# Side-chain replacements in a minibinder against a bacterial ribonuclease HI

The target was a bacterial protein of the ribonuclease HI family, whose members typically cleave the RNA strand of RNA–DNA hybrids. Its site combined a cluster of acidic residues, an asparagine-rich patch and a leucine–tyrosine surface, with several arginines alongside.

Target sequence: MLRATARQLHQEKLPPPERKAPVAGRTVRVYSDGAARGNPGPAGAGAVLTDAAGNVIARLGRYLGKQTNNVAEYEGLLLGLKHARELGYREVEVRADSQLLIRQLKGEYAVRHAGLKPLHAEALRLLRGFDRYHLQHVPREENALADEMSNRAIDEEMA

Starting binder, a helical design of 85 residues: MYENMTPEQRKEYEKIKDDKDADELFFAGEYLVDELNERMKTAGEEKRELAEKIKAETPKEFLKAARSGKKDKFFEYIDESLEQI

All structures and binding outcomes were computed, and none was checked by experiment. Each candidate was made from the best design so far and compared with it.

## Helix 2 along the asparagine patch and target R112

D23N likely favored complex formation. On binder helix 2, both the old and new side chains hydrogen-bonded to target N39 and rested against target N69, while binder F75 lost its contact with target R103. These contacts did not explain the gain, although shedding a negative charge near an acidic site may have helped. D23N was kept.

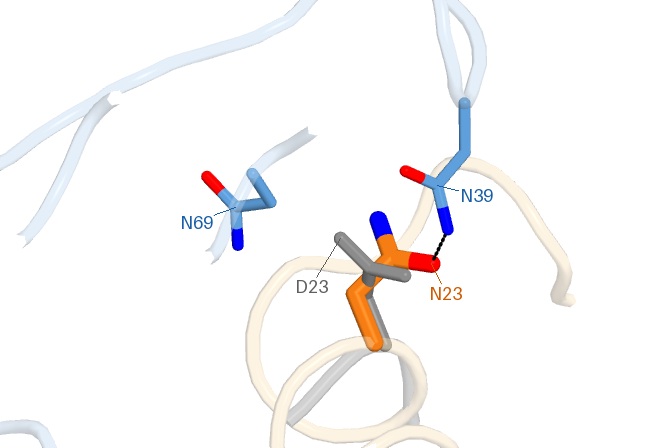
Binder D23N beside target N39 and N69, with the old side chain in gray, the new one in orange and target residues in blue. Each close-up shows one of several predicted models, with close polar atoms joined by dashes; some don't hold up in repeat predictions, and the text doesn't count them.

The next candidate carried E35Y, and its predicted affinity was sharply lowered. The glutamate, further along helix 2, had formed a salt bridge with target R112, which the neutral tyrosine only grazed. Contacts also rearranged around binder D18, K20 and F27, suggesting that the charge pair helped seat the helix. E35 stayed.

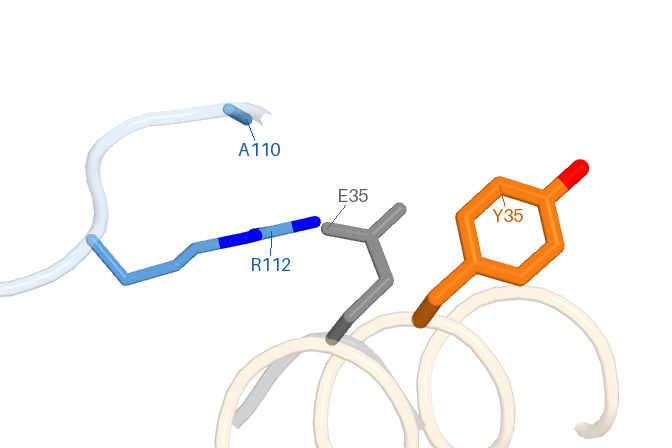
Binder E35Y with target A110 and R112.

With E24D, modelled binding came out stronger than for the best design so far. The glutamate had lain against target S98 and hydrogen-bonded to the backbone of target Q99. The shorter aspartate bonded to target N69 instead, and binder K20 and Y31 gained hydrogen bonds to the target backbone at G34 and A110, respectively. These changes apparently outweighed placing a carboxylate near the like charges of target E73 and D97. E24D was carried forward.

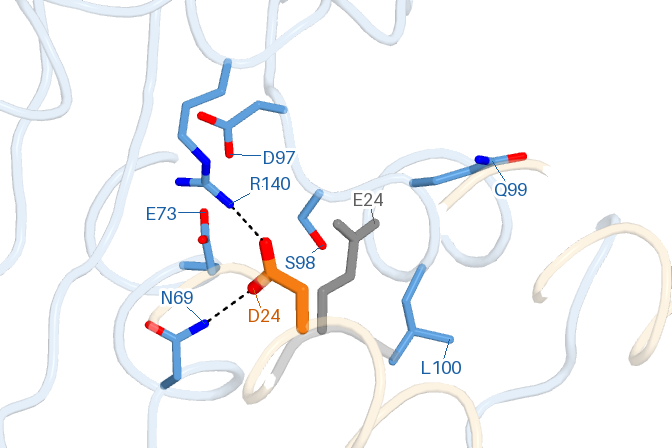
Binder E24D with target N69, E73, D97, S98 and Q99.

Given F27G, the model expected essentially unaltered binding. The phenylalanine had covered target N39, T68 and N70, whereas glycine scarcely reached target N70 and L100. The ring therefore seemed to contribute little on this polar patch. The replacement was not adopted.

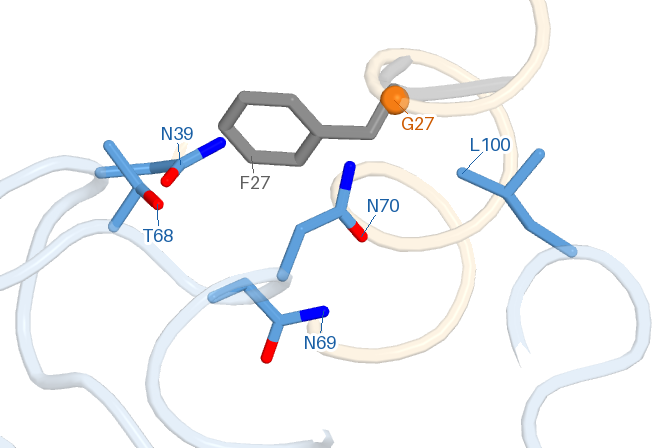
Binder F27G with target N39, T68, N70 and L100.

F27Q likely left complex formation unaffected. Glutamine lay against target N70 and hydrogen-bonded to it, perhaps just compensating for the ring's broader contact. F27 remained in place.

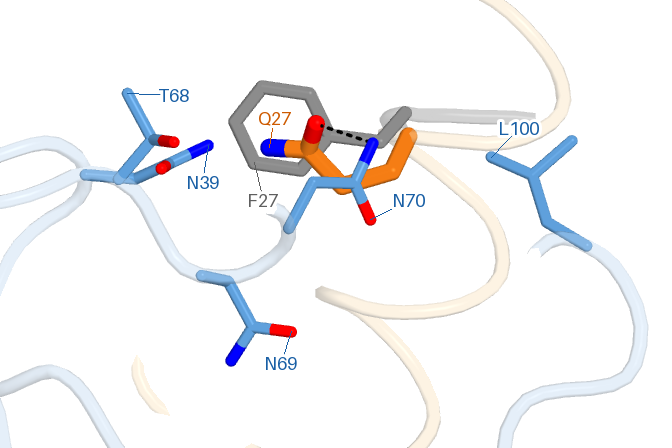
Binder F27Q with target N39, T68, N69 and N70.

For V33I, predicted affinity was neither raised nor lowered. Neither side chain at this helix 2 position touched the target consistently, so the extra methyl group presumably had little to offer. Valine was retained.

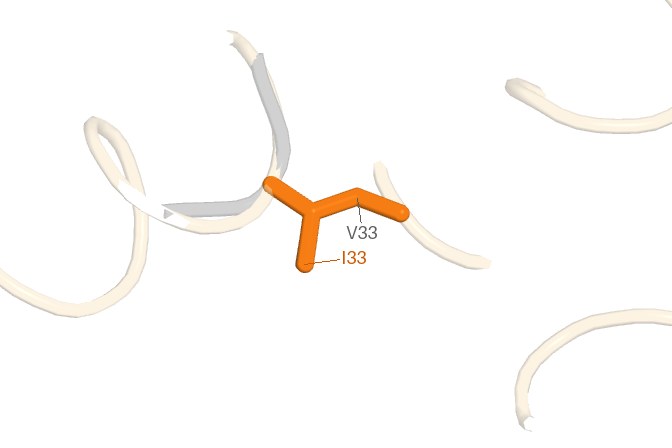
Binder V33I, with no target residue close enough to be drawn.

## The ends and middle of helix 2

With D18L, K20Y and E35D together, computed binding came out far weaker. Binder K20 had formed salt bridges with target D33 and E73. Tyrosine gave these up, staying against target R140 and hydrogen-bonding to target N151. In the preceding binder loop, L18 lost the aspartate's faint contact with target G38, while binder D35 preserved the salt bridge to target R112. Losing the lysine's charge was a plausible cause, but this candidate could not separate the replacements, and all were dropped.

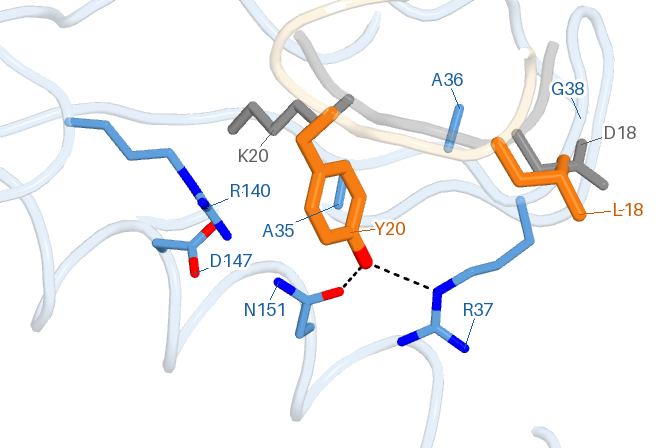
Binder K20Y and D18L with target G38, R140, D147 and N151.

Given A28L, Y31L and E38Q, the model expected greatly diminished binding. Previously, binder Y31 had nestled against target L100, Y109 and A110, binder A28 had brushed target L100, and binder E38 had leaned on target R112. The new binder could not be placed reliably, leaving no contacts to interpret. Loss of the aromatic ring or crowding at position 28 may have contributed. The candidate was discarded.

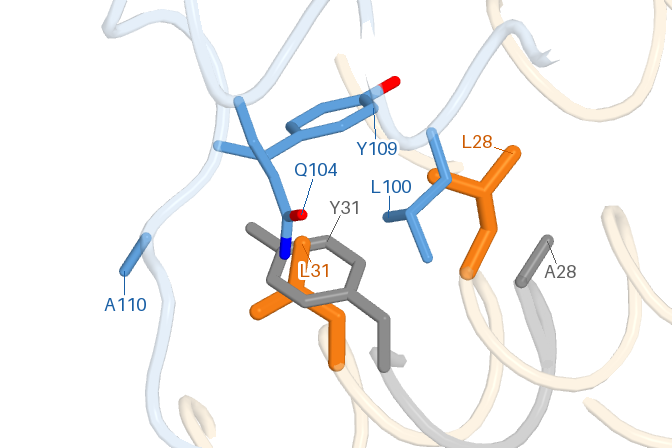
Binder Y31L and A28L with target L100, Q104, Y109 and A110.

E35Q likely disfavored complex formation, and by a wide margin. Glutamine, similar in size to glutamate but uncharged, lost the salt bridge to target R112 and found no stable partner. Further away, binder D24 lost its hydrogen bond to target N69, while binder K17 and D18 picked up contacts with target N39. Together with E35Y, this pointed to a need for negative charge at position 35, and E35 stayed.

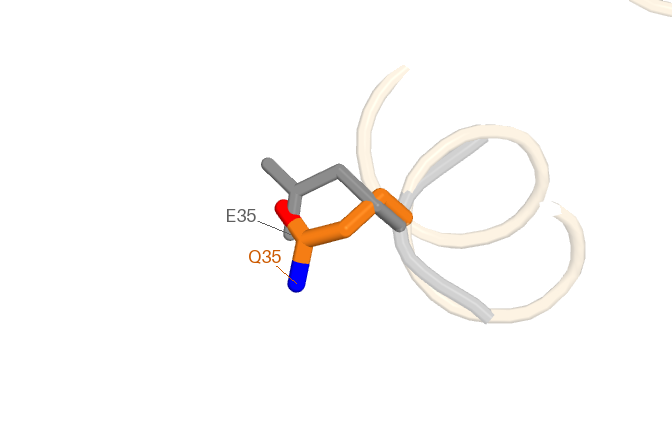
Binder E35Q, with the old binder laid onto the new pose and no target residue near enough to be drawn.

In the case of D21E, predicted affinity hardly moved. Near the start of helix 2, the aspartate's salt bridge with target R140 gave way to a glancing contact, while binder F75 gained contact with target L100. That bridge seemed dispensable, or its loss was offset. D21 was retained.

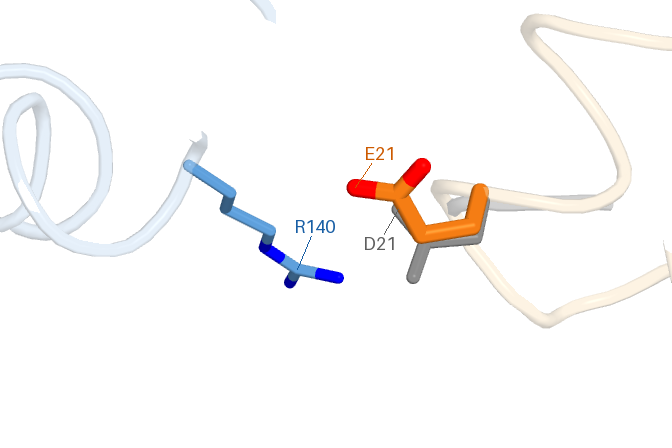
Binder D21E with target R140.

With K11E, F27D and T58V, modelled binding came out stronger. Binder positions 11 and 58, on helices 1 and 3, had no lasting target contact before or after. Where the phenylalanine had only rested on the surface, D27 hydrogen-bonded to target N39, N69 and the backbone of N70. A small carboxylate suits such amide donors, which offered a possible explanation, though F27D was not tested alone. All three replacements were carried forward.

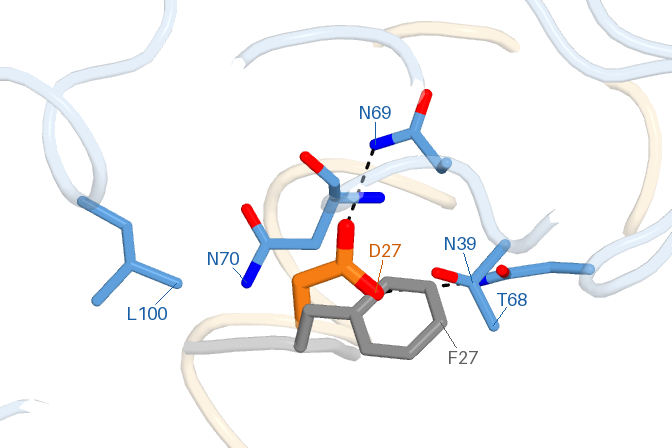
Binder F27D with target N39, T68, N69 and N70.

Given N23D, D24E and D27F, which restored the starting residues at these positions, the model expected much poorer binding. Binder D23 hydrogen-bonded to target N39, E24 returned to target S98 and Q99, and F27 merely lay against target N70. The hydrogen bonds from binder positions 24 and 27 to the asparagine patch disappeared. This suggested that N23, D24 and D27 mattered as a group, and they were retained.

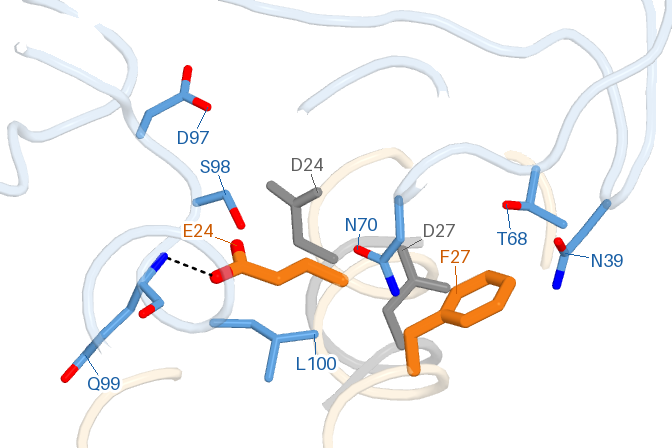
Binder D27F and D24E with target N39, N70, S98 and Q99.

K20Y on its own likely disfavored complex formation. The lysine's salt bridges to target D33, E73 and D97 were exchanged for a hydrogen bond to target N151, and the binder shifted. Contact with target R140 survived, but a neutral ring apparently could not stand in for a cation among these acids. K20 stayed.

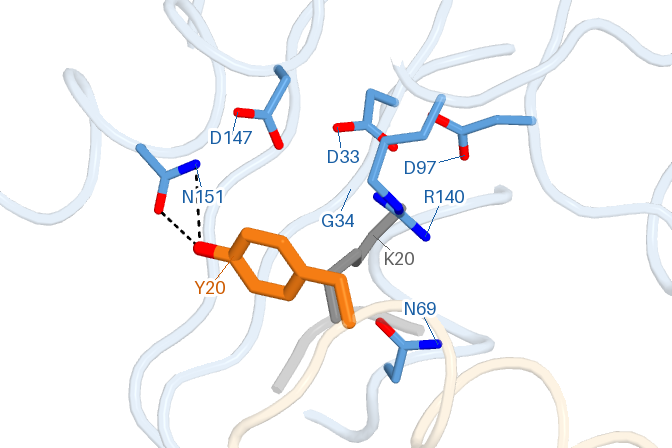
Binder K20Y with target D33, D97, R140 and N151.

## Helix 4 on the leucine–tyrosine surface, and helix 2 by the acidic cluster

Next came I78F, for which predicted affinity fell steeply. Both side chains at this helix 4 position sat against target Y109, but binder F75 lost contact with target L100, while binder Y31 gained one with target R112. The bulkier ring may have disturbed neighboring packing, although the contacts hardly accounted for so large a drop. I78 was kept.

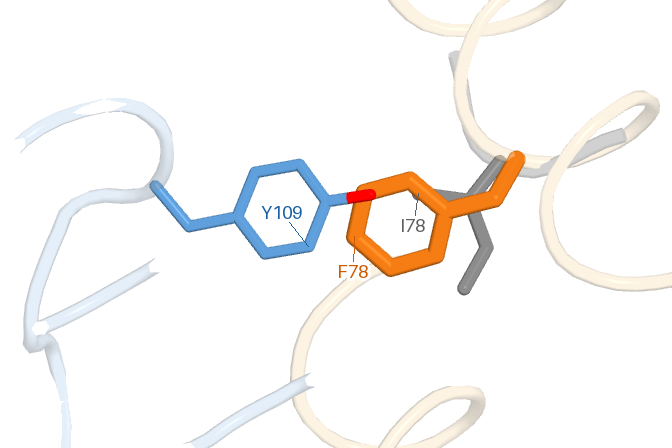
Binder I78F with target Y109.

With F75Q, computed binding came out far weaker than for the best design so far. The phenylalanine had fitted against target Q99, L100 and Y109. Glutamine offered only a hydrogen bond to that tyrosine, and binder I78 lost contact with it. A polar bond seemed a poor substitute for nonpolar packing here, and F75 stayed.

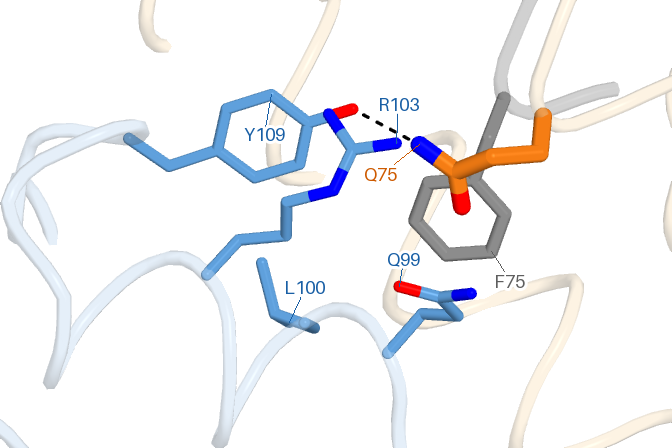
Binder F75Q with target Q99, L100, R103 and Y109.

Given D24N, the model expected about the same binding. Asparagine preserved the hydrogen bond to target N69, added one to the backbone of target D97 and touched target S98. It also removed the like charge near target E73 and D97, so the contacts left the lack of gain unexplained. D24 was retained.

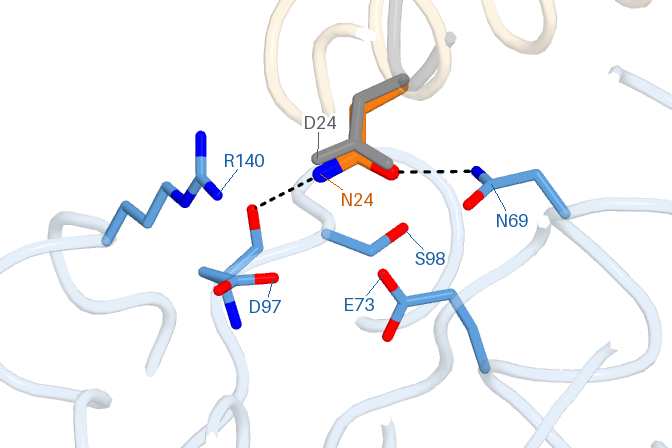
Binder D24N with target N69, E73, D97 and S98.

D18I, E38W and F75R together likely disfavored complex formation strongly. Binder I18 lost the aspartate's hydrogen bond to the backbone of target G38, while binder W38 still leaned on target R112. Binder R75 touched target Q99 but no longer L100 or Y109. Binder I78 also left target Y109, and binder Y31 lost its hydrogen bond to target A110. The disrupted packing resembled that of F75Q, though no single replacement could be blamed. None was kept.

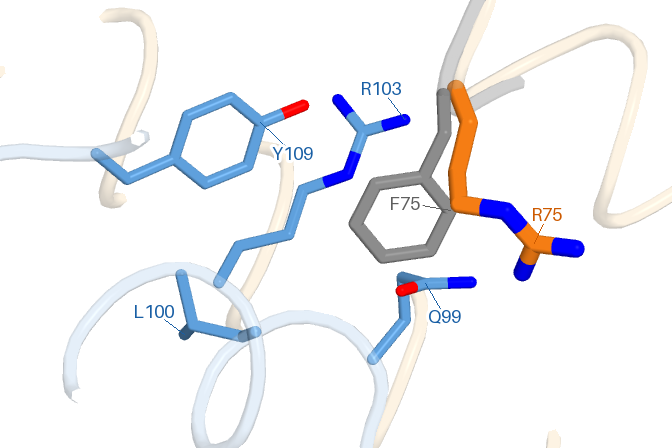
Binder F75R with target Q99, L100, R103 and Y109.

## The whole interface

The best design overall carried K11E, D23N, E24D, F27D and T58V. It was predicted to bind far better than the starting design, with a confidently modelled interface.

Final binder sequence: MYENMTPEQREEYEKIKDDKDANDLFDAGEYLVDELNERMKTAGEEKRELAEKIKAEVPKEFLKAARSGKKDKFFEYIDESLEQI

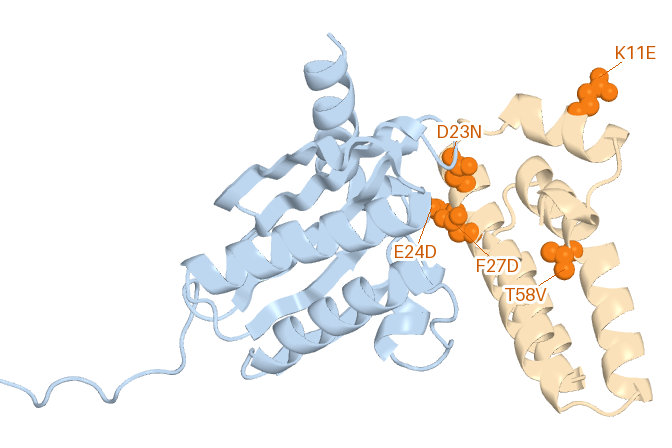
The final complex, with the target in pale blue, the binder in pale orange and side chains that differ from the start as orange spheres.

Along binder helix 2, the predictions favored lysine at 20, facing target D33, E73 and D97, and an acidic residue at 35, facing target R112. Between them, they favored short polar side chains against target N39, N69 and N70: asparagine at 23, aspartate or asparagine at 24 and, less certainly, aspartate at 27. Binder positions 21 and 33 tolerated the conservative replacements tried.

On the surface around target L100 and Y109, the predictions favored nonpolar packing by binder F75 and I78. Binder Y31 shared that surface and binder D79 paired with target R103, although neither was tested alone. The changes to avoid, as modelled, were removing the charge at binder position 20 or 35, making 75 polar, and enlarging 78 to phenylalanine.